Scientist: The target is 2-amino-4-hydroxy-6-hydroxymethyldihydropteridine diphosphokinase from Streptococcus, with this sequence: MHLPLDTCSVTIHRRKQRAFIALGSNMGDKQANLERAIDKLRARGIHILKESGVLATEPWGGVEQDSFANQVVEVETWLPAPVLLETLLAIESEMGRVREVYWGPRLIDLDLLFVEDQVIYTDDLILPHPYIAERLFVLESLQEIAPHFIHPTLKQPIRNLYNALKK

The starting design is a 74-residue minibinder: MSNIKLTKEELKKAAIEILNKGFKLYDKYGVKAILIGYQKLIDIMKQFAEQNKLTEEETDKLMEEIFEEFEKQQ

Predicted starting complex, target first:
Amino acid sequence: MHLPLDTCSVTIHRRKQRAFIALGSNMGDKQANLERAIDKLRARGIHILKESGVLATEPWGGVEQDSFANQVVEVETWLPAPVLLETLLAIESEMGRVREVYWGPRLIDLDLLFVEDQVIYTDDLILPHPYIAERLFVLESLQEIAPHFIHPTLKQPIRNLYNALKK
Amino acid sequence: MSNIKLTKEELKKAAIEILNKGFKLYDKYGVKAILIGYQKLIDIMKQFAEQNKLTEEETDKLMEEIFEEFEKQQ
């Protein structure tokens, strides 16, 4: 049996897609790293609609250099979800390299949280992000900028998920 | 060349060719080929919009027309 295993799975959308992206930095000038990542998103034609405030989270053991600065942005883009993910990976690579052979922690982590109400379960991409409802700092930032956004599989507004986890 | 202005129809043809190339190369290079195509498309749209003094709304409308036409050809 011959299967069309090389069929492209990327779907073009006729309209801009609303998306949410989590940003994290735990080394260097963390706030500058977040701002630089946002600038790189803009340079790639991704329009920033809203930015949450920056949250500091404590690392294990209270080591200050390991603490995270965390933020969520709401964006709109022409990029389909898999292409948007590839864009985030490219930005991480651009920012995380001092030398091409360096294998340390990255200066920036970029996580795709939502793209519209899409539900995707592939080897390369899971949407909605699987850990949103389990991470208070993500929900806190989402609640600030989009409290009424409906989680597409949990069928609840962000504010409800935030209140549930906070307790 | 930088001195030659594209018509709207020439822009659409170029945009669709960029998208077609990206998707044709998917089998060999994966999503990165499509990403390169989208970046080229965004770049030529910025240039066209600037040269023709399009508003953001007019530029978005043109992008929607390009994607609609591309989808119909698939």
């Amino acid at each position: 049996m011959h299967l069309p295993l090389d069929t492209c799975s990327v779907t073009i959308h006729r309209r801009k897609q609303r998306a949410f992206i989590a940003l994290g930095s735990n080394m260097g000038d963390k706030q500058a790293n977040l701002e630089r990542a946002i600038d790189k998103l803009r340079a790639r034609g991704i329009h920033i609609l809203k930015e949450s405030g920056v949250l500091a989270t404590e690392p294990w053991g209270g080591v200050e250099q390991d603490s995270f600065a965390n933020q969520v942005v709401e964006v709109e883009t022409w990029l389909p979800a898999p292409v948007l993910l590839e864009t985030l990976l490219a930005i991480e690579s651009e920012m995380g390299r001092v030398r091409e052979v360096y294998w340390g922690p990255r200066l920036i982590d970029l996580d795709l949280l939502f793209v519209e109400d899409q539900v995707i379960y592939t080897d390369d991409l899971i949407l909605p992000h699987p850990y949103i409802a389990e991470r208070l700092f993500v929900l806190e930032s989402l609640q600030e900028i989009a409290p009424h956004f409906i989680h597409p599989t949990l069928k609840q507004p962000i504010r409800n998920l935030y209140n549930a986890l906070k307790k | 060349m930088s001195n030659i202005k594209l018509t709207k129809e020439e822009l659409k043809k170029a945009a669709i060719e960029i998208l077609n190339k990206g998707f044709k190369l998917y089998d060999k290079y994966g999503v990165k080929a499509i990403l390169i195509g989208y970046q080229k498309l965004i770049d030529i749209m910025k240039q066209f919009a600037e040269q023709n003094k399009l508003t953001e709304e007019e530029t978005d409308k043109l992008m929607e027309e390009i994607f609609e036409e591309f989808e119909k050809q698939q």

How does it sit?

Colleague: Every structure and binding effect here is computed, with nothing measured. The binder's first helix lies against the target's loop residues Cys8, Val10 and Ile12. Its second covers the target's Pro80, Val83 and their neighbours, and its third runs past the target's Trp78, Arg14 and Lys16.

Scientist: Take the binder's aspartate 60 to glutamine and phenylalanine 70 to leucine. The aspartate pairs with the target's Lys16 and touches Trp78; the phenylalanine rests on Ile12. Is it true that binding would be unaffected?

Colleague: No, predicted binding drops sharply, with no reliable pose. Losing a charge pair or shrinking a hydrophobic contact could be responsible. The start remains the working design.

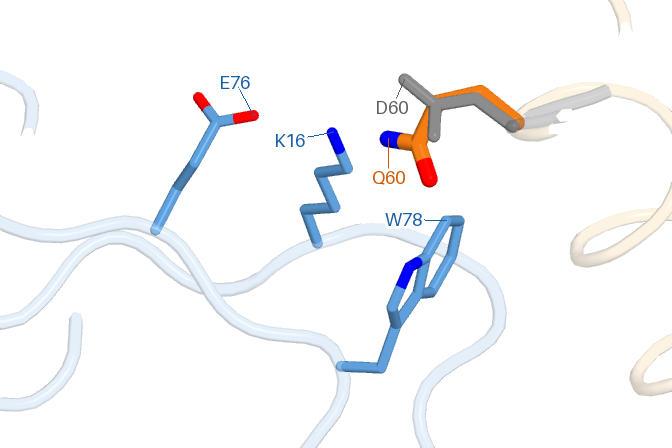
Aspartate 60 to glutamine, overlaid on the earlier pose near Lys16, Glu76 and Trp78, with the old side chain gray, the new orange and target residues blue. Only one of the repeated predictions is pictured each time, with dashes for its possible hydrogen bonds; a bond that most other predictions lack is treated as absent in the text.

Scientist: How do phenylalanine 67 to methionine and glutamate 71 to aspartate change affinity? The ring touches the target's Ile12 and Trp78; the acid pairs with Arg14.

Colleague: They probably lower it. Those contacts survive, and Asp71 also touches Ile12, so the cause is unclear.

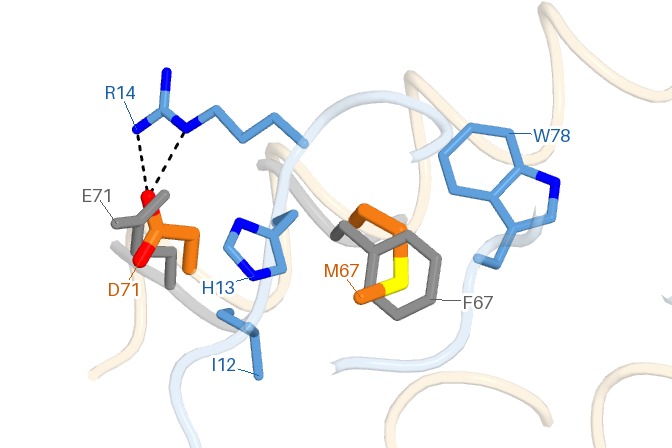
Phenylalanine 67 to methionine and glutamate 71 to aspartate, near Ile12, Arg14 and Trp78.

Scientist: How do lysine 32 to tyrosine and glutamate 64 to aspartate look? The originals touch the target's Glu86 and Trp78, respectively.

Colleague: Very poor: modelled binding deteriorates greatly. No dependable pose emerges to show which mutation matters.

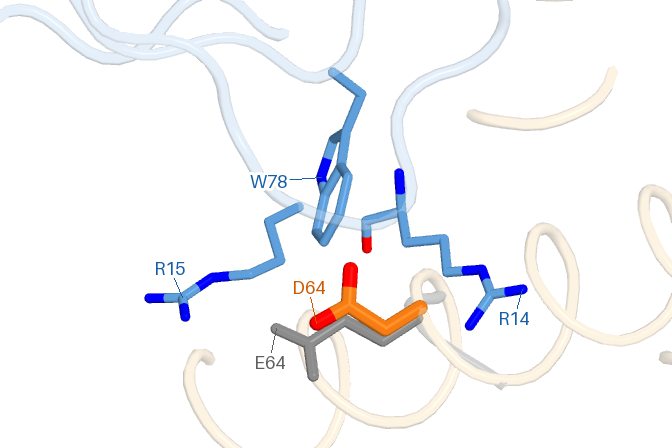
Glutamate 64 to aspartate, overlaid on the earlier pose near Arg14, Arg15 and Trp78.

Scientist: Is the interaction reinforced by tyrosine 38 to histidine with glutamate 64 to threonine? The tyrosine covers the target's Trp78, Leu79 and Pro80; the glutamate touches Trp78.

Colleague: No, it is predicted to be badly undermined. The binder sits differently, with His38 on Val83 and Thr64 grazing the target's Arg42 and Ala43. A smaller, more polar ring may suit that hydrophobic patch poorly.

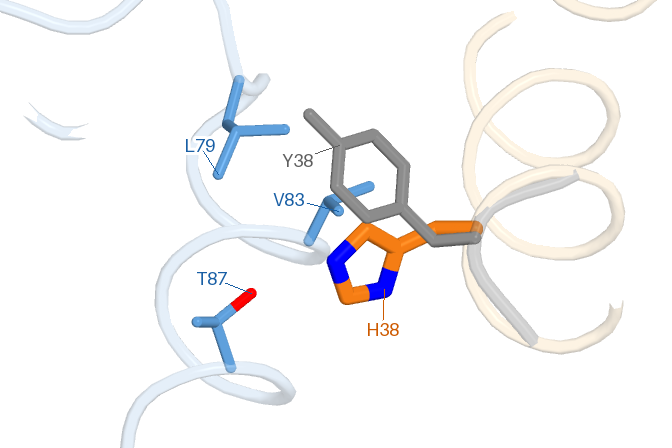
Tyrosine 38 to histidine near Leu79, Val83 and Thr87, with the old binder overlaid on the new pose.

Scientist: Does binding rise after glutamine 39 to histidine and phenylalanine 67 to tyrosine? The glutamine hydrogen-bonds to the target's Arg44 backbone; the phenylalanine touches Ile12 and Trp78.

Colleague: No, it falls steeply in the prediction. His39 touches Arg44 without the bond, and the target's Val83 trades the binder's Ile34 for Tyr38. Tyr67 keeps both partners, though its hydroxyl may be costly to bury.

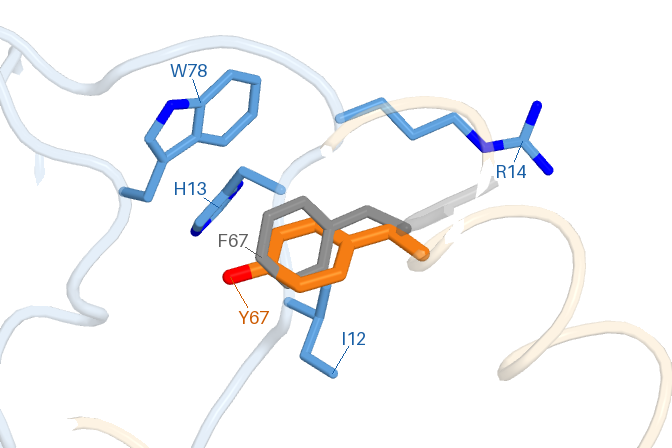
Phenylalanine 67 to tyrosine, near Ile12, Arg14 and Trp78.

Scientist: Verdict on lysine 32 to arginine with glutamine 39 to phenylalanine? They currently meet the target's Glu86 and Arg44, respectively.

Colleague: Detrimental, as modelled. Arg32 only brushes Glu86. Phe39 loses the backbone bond but spreads across Arg44, Leu79 and Thr87, and the binder's Asp27 hydrogen-bonds to the target's Thr7. More contact need not mean a better fit.

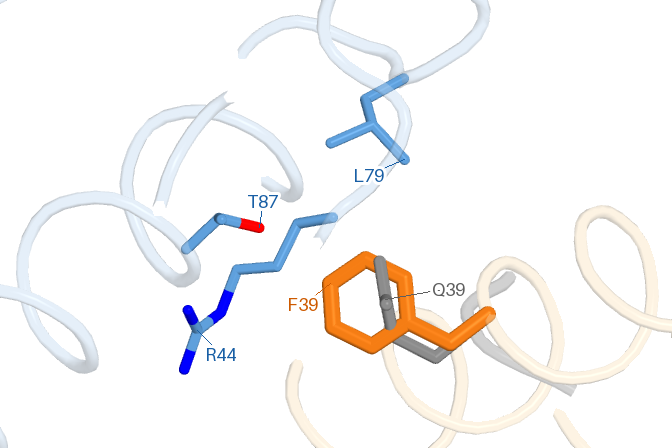
Glutamine 39 to phenylalanine, near Arg44, Leu79 and Thr87.

Scientist: Would valine 31 to phenylalanine and glutamate 68 to glutamine leave binding unaffected? The valine nestles against the target's Pro82, Val83 and Glu86; the glutamate pairs with Arg14.

Colleague: No, computed binding drops a long way. Phe31 exchanges Val83 for Val10, and Gln68 touches Arg14 without a salt bridge. The ring may be too bulky there.

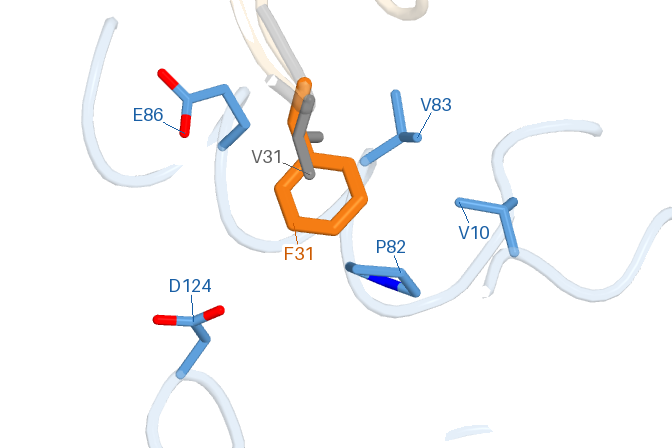
Valine 31 to phenylalanine, near Val10, Pro82, Val83 and Glu86.

Scientist: How do phenylalanine 23 to leucine and tyrosine 26 to valine change affinity? Both touch the target's Cys8, and the phenylalanine also covers Val10 and Ile12.

Colleague: Predicted affinity is much lower, and the placement is uncertain. Smaller side chains plausibly leave that loop poorly covered.

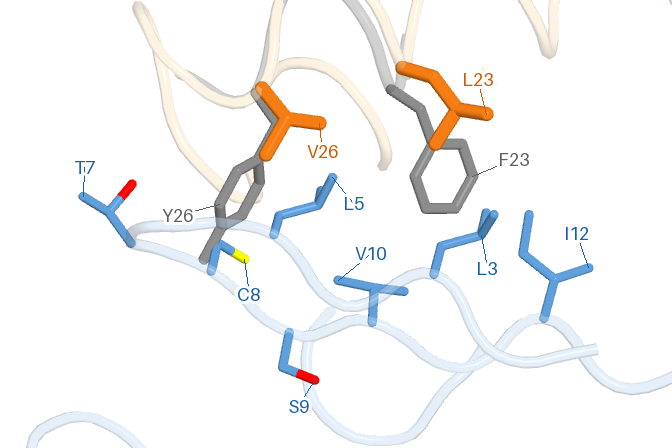
Phenylalanine 23 to leucine and tyrosine 26 to valine, near Cys8, Val10 and Ile12.

Scientist: How does phenylalanine 23 to leucine look with valine 31 to histidine? That alters the contact with the same target loop and with Pro82, Val83 and Glu86.

Colleague: Very poor in the model, again without a trustworthy pose. Leu23 is the shared suspect, but histidine also brings bulk and polarity to a hydrophobic spot.

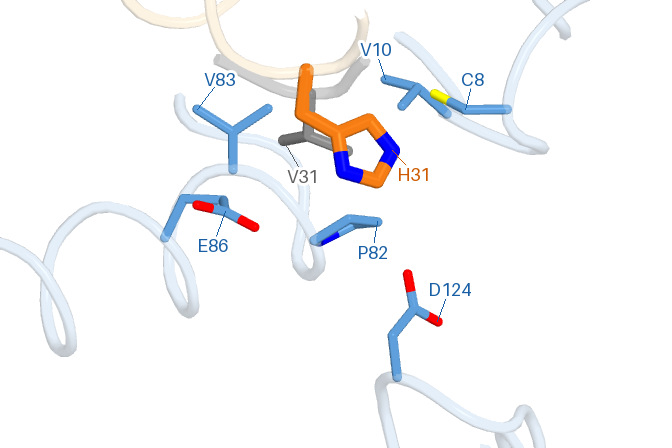
Valine 31 to histidine, near Pro82, Val83 and Glu86.

Scientist: Is the interaction strengthened by aspartate 60 to arginine and glutamate 68 to tyrosine? These acids pair with the target's Lys16 and Arg14, respectively.

Colleague: No, it is expected to weaken greatly. The binder shifts, putting Arg60 against the target's Arg42 and Ala43 and leaving Tyr68 without a lasting partner. Repulsion from Lys16 may disfavor the original pose.

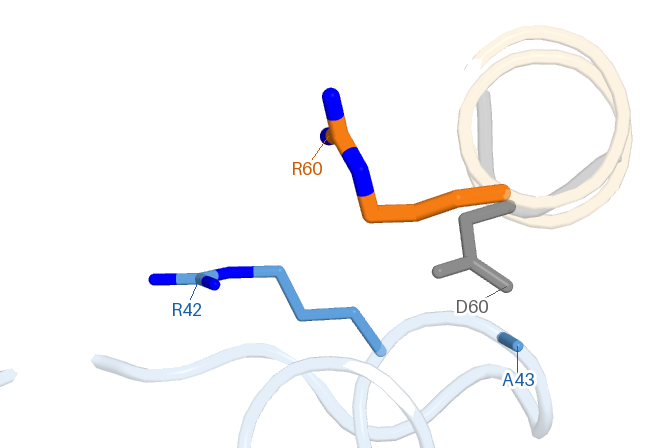
Aspartate 60 to arginine near Arg42 and Ala43, with the old binder overlaid on the new pose.

Scientist: Determine whether binding rises after isoleucine 34 to aspartate and glutamate 68 to isoleucine. Ile34 touches the target's Val10 and Val83; Glu68 pairs with Arg14.

Colleague: No, predicted binding falls heavily. Asp34 keeps only Val83, and Ile68 touches Arg14 without charge pairing. The binder's Lys32 gains a salt bridge to the target's Glu86, but Phe23 leaves the target's Cys8. Burying a charge between valines is probably costly.

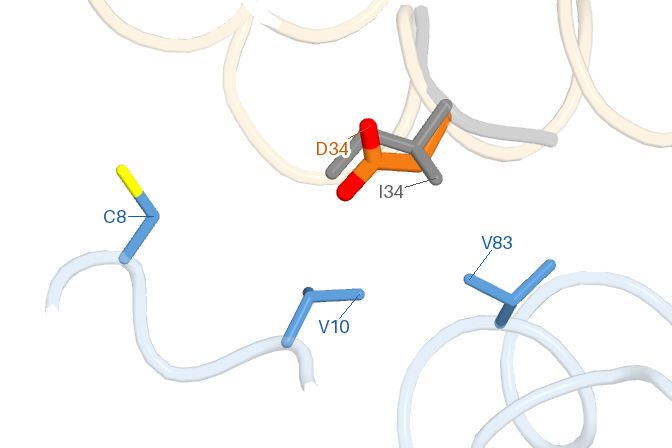
Isoleucine 34 to aspartate, near Cys8, Val10 and Val83.

Scientist: Verdict on phenylalanine 23 to tyrosine with glutamate 68 to arginine? The ring covers the target's Cys8, Val10 and Ile12; the acid faces Arg14.

Colleague: Predicted to be detrimental. Tyr23 gains the target's Met1, Leu3 and a hydrogen bond to Val10's backbone, but both it and the binder's Tyr26 leave Cys8. Arg68 scarcely meets Arg14, perhaps because like charges repel.

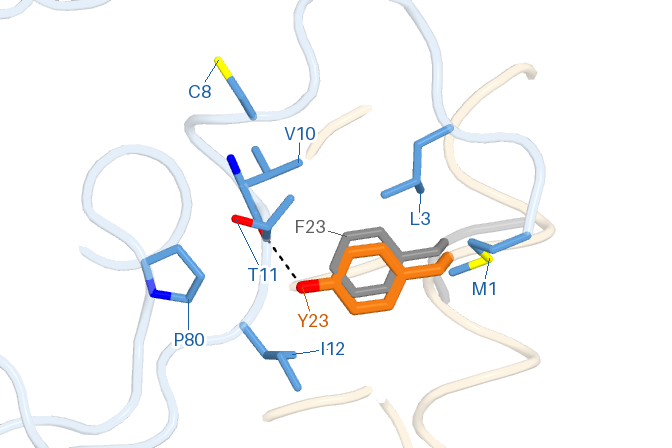
Phenylalanine 23 to tyrosine, near Met1, Leu3, Cys8, Val10 and Ile12.

Scientist: Is binding indifferent to leucine 35 to isoleucine and glutamate 68 to aspartate? The leucine touches the target's Val83, Glu86 and Thr87; the glutamate pairs with Arg14.

Colleague: No, modelled binding drops severely, although Asp68 keeps the salt bridge. Ile35 loses Thr87, while the binder's Lys32 and Gln39 lose their packing. Branching near the backbone may disturb how this helix sits.

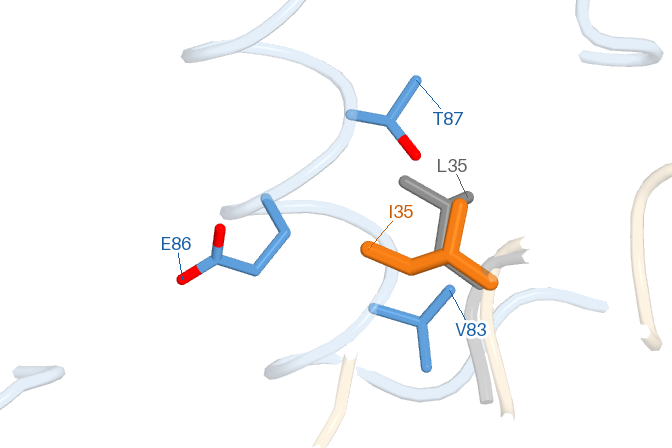
Leucine 35 to isoleucine, near Val83, Glu86 and Thr87.

Scientist: How do isoleucine 42 to phenylalanine and glutamate 64 to glutamine change affinity? The isoleucine just grazes the target's Arg44, Gly45 and Leu79; the glutamate touches Trp78.

Colleague: They probably raise it, and this variant becomes the working design. Phe42 settles against Gly45, Trp78 and Leu79, while Gln64 moves to Arg14 and the binder's Glu68 loses its salt bridge there. The ring plausibly fills spare room, though either mutation could contribute.

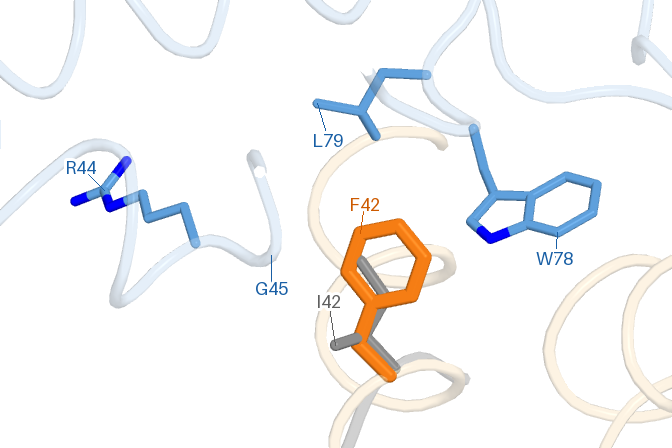
Isoleucine 42 to phenylalanine, near Gly45, Trp78 and Leu79.

Scientist: On that design, how do aspartate 60 to lysine and glutamate 71 to tryptophan look? The acids pair with the target's Lys16 and Arg14, respectively.

Colleague: Very poor: computed binding deteriorates sharply, with no convincing pose. Removing both salt bridges likely leaves that positive patch unmatched.

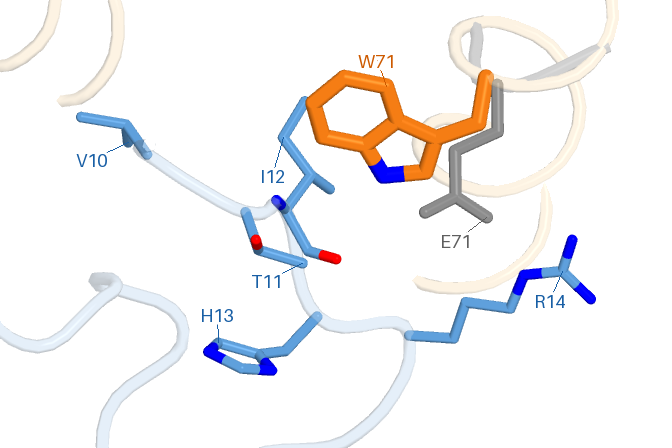
Glutamate 71 to tryptophan, overlaid on the earlier pose near Ile12, His13 and Arg14.

Scientist: Is the interaction reinforced by lysine 32 to alanine and aspartate 60 to glutamate? The lysine touches the target's Glu86; the aspartate meets Lys16 and Trp78.

Colleague: No, it is predicted to suffer greatly, and the pose is unresolved. Glu60 keeps the charge, so its extra length or the trimming of Lys32 may matter.

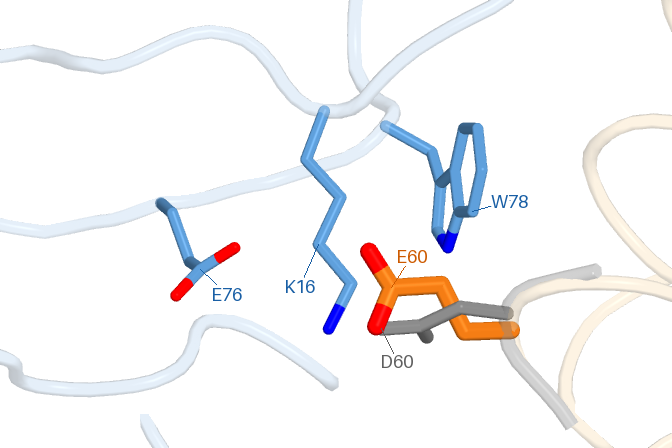
Aspartate 60 to glutamate, near Lys16, Glu76 and Trp78.

Scientist: Does binding rise after leucine 35 to methionine and glutamate 69 to leucine? Leu35 now touches the target's Val83 and Glu86; Glu69 has no regular partner.

Colleague: Yes, predicted binding rises, and both mutations join the working design. Met35 additionally reaches Thr87 and Ala90, suggesting that a long, flexible chain suits this target helix. Leu69 makes no lasting contact but could help indirectly.

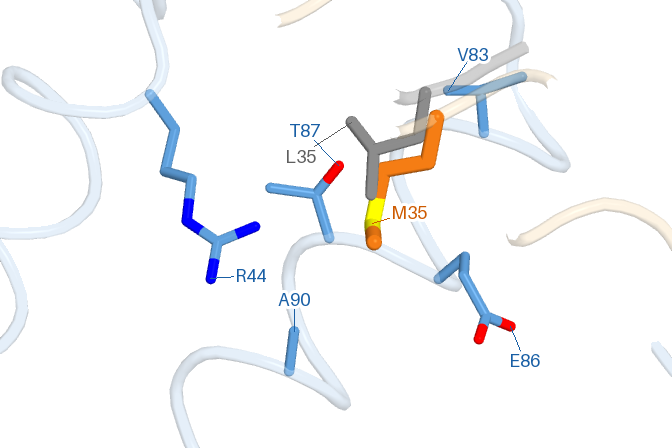
Leucine 35 to methionine, near Val83, Glu86, Thr87 and Ala90.

Scientist: Verdict on aspartate 27 to lysine with phenylalanine 67 to leucine? The aspartate brushes the target's His2; the ring touches Ile12 and Trp78.

Colleague: About neutral in the prediction, so the working design stays. Lys27 grazes Asp6, and Leu67 keeps only Trp78. The ring may be dispensable, unless the mutations offset each other.

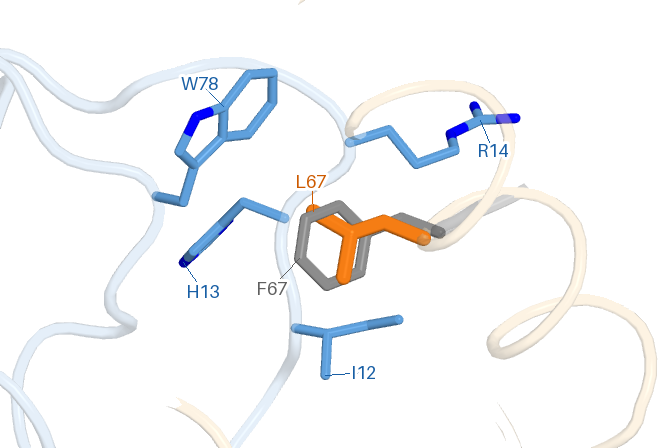
Phenylalanine 67 to leucine, near Ile12, Arg14 and Trp78.

Scientist: Which design is best overall?

Colleague: The one carrying Met35, Phe42, Gln64 and Leu69, with a confidently modelled interface and far better predicted binding than the start: MSNIKLTKEELKKAAIEILNKGFKLYDKYGVKAIMIGYQKLFDIMKQFAEQNKLTEEETDKLMQEIFELFEKQQ

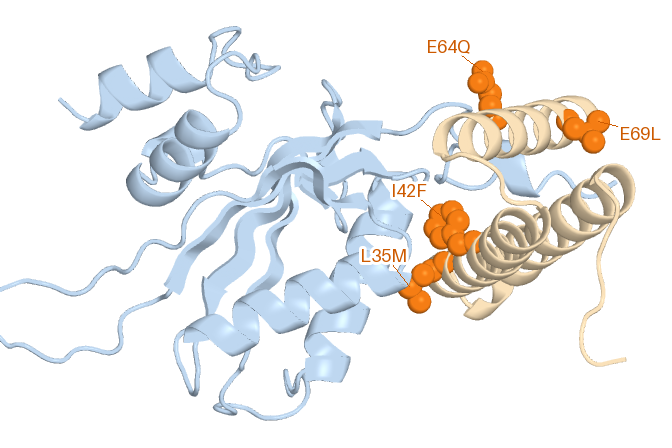
The final complex, with the target pale blue, the binder pale orange and the changed side chains as orange spheres.

Scientist: What does this target want from a binder?

Colleague: Mutations came in pairs, so individual preferences are inferred. The predictions favor broad hydrophobic coverage: Phe23 and Tyr26 on the target loop around Cys8, compact Val31 and Ile34 against the target's Val83, and flexible Met35 along that target helix. Aromatic Tyr38 and Phe42 suit the target's Trp78 to Pro80 stretch, and hydrophobic side chains at binder positions 67 and 70 cover the target's Trp78 and Ile12.

They also favor the binder's Asp60 and Glu71 opposite the target's Lys16 and Arg14, with Lys32 and Glu68 retained, although Glu68's salt bridge appears optional. Avoid positive charges facing that basic patch, a charge at binder position 34, bulky rings at 31, and smaller side chains at 23 or 38. Even conservative swaps deserve caution, since keeping a charge or contact often fails to preserve predicted binding.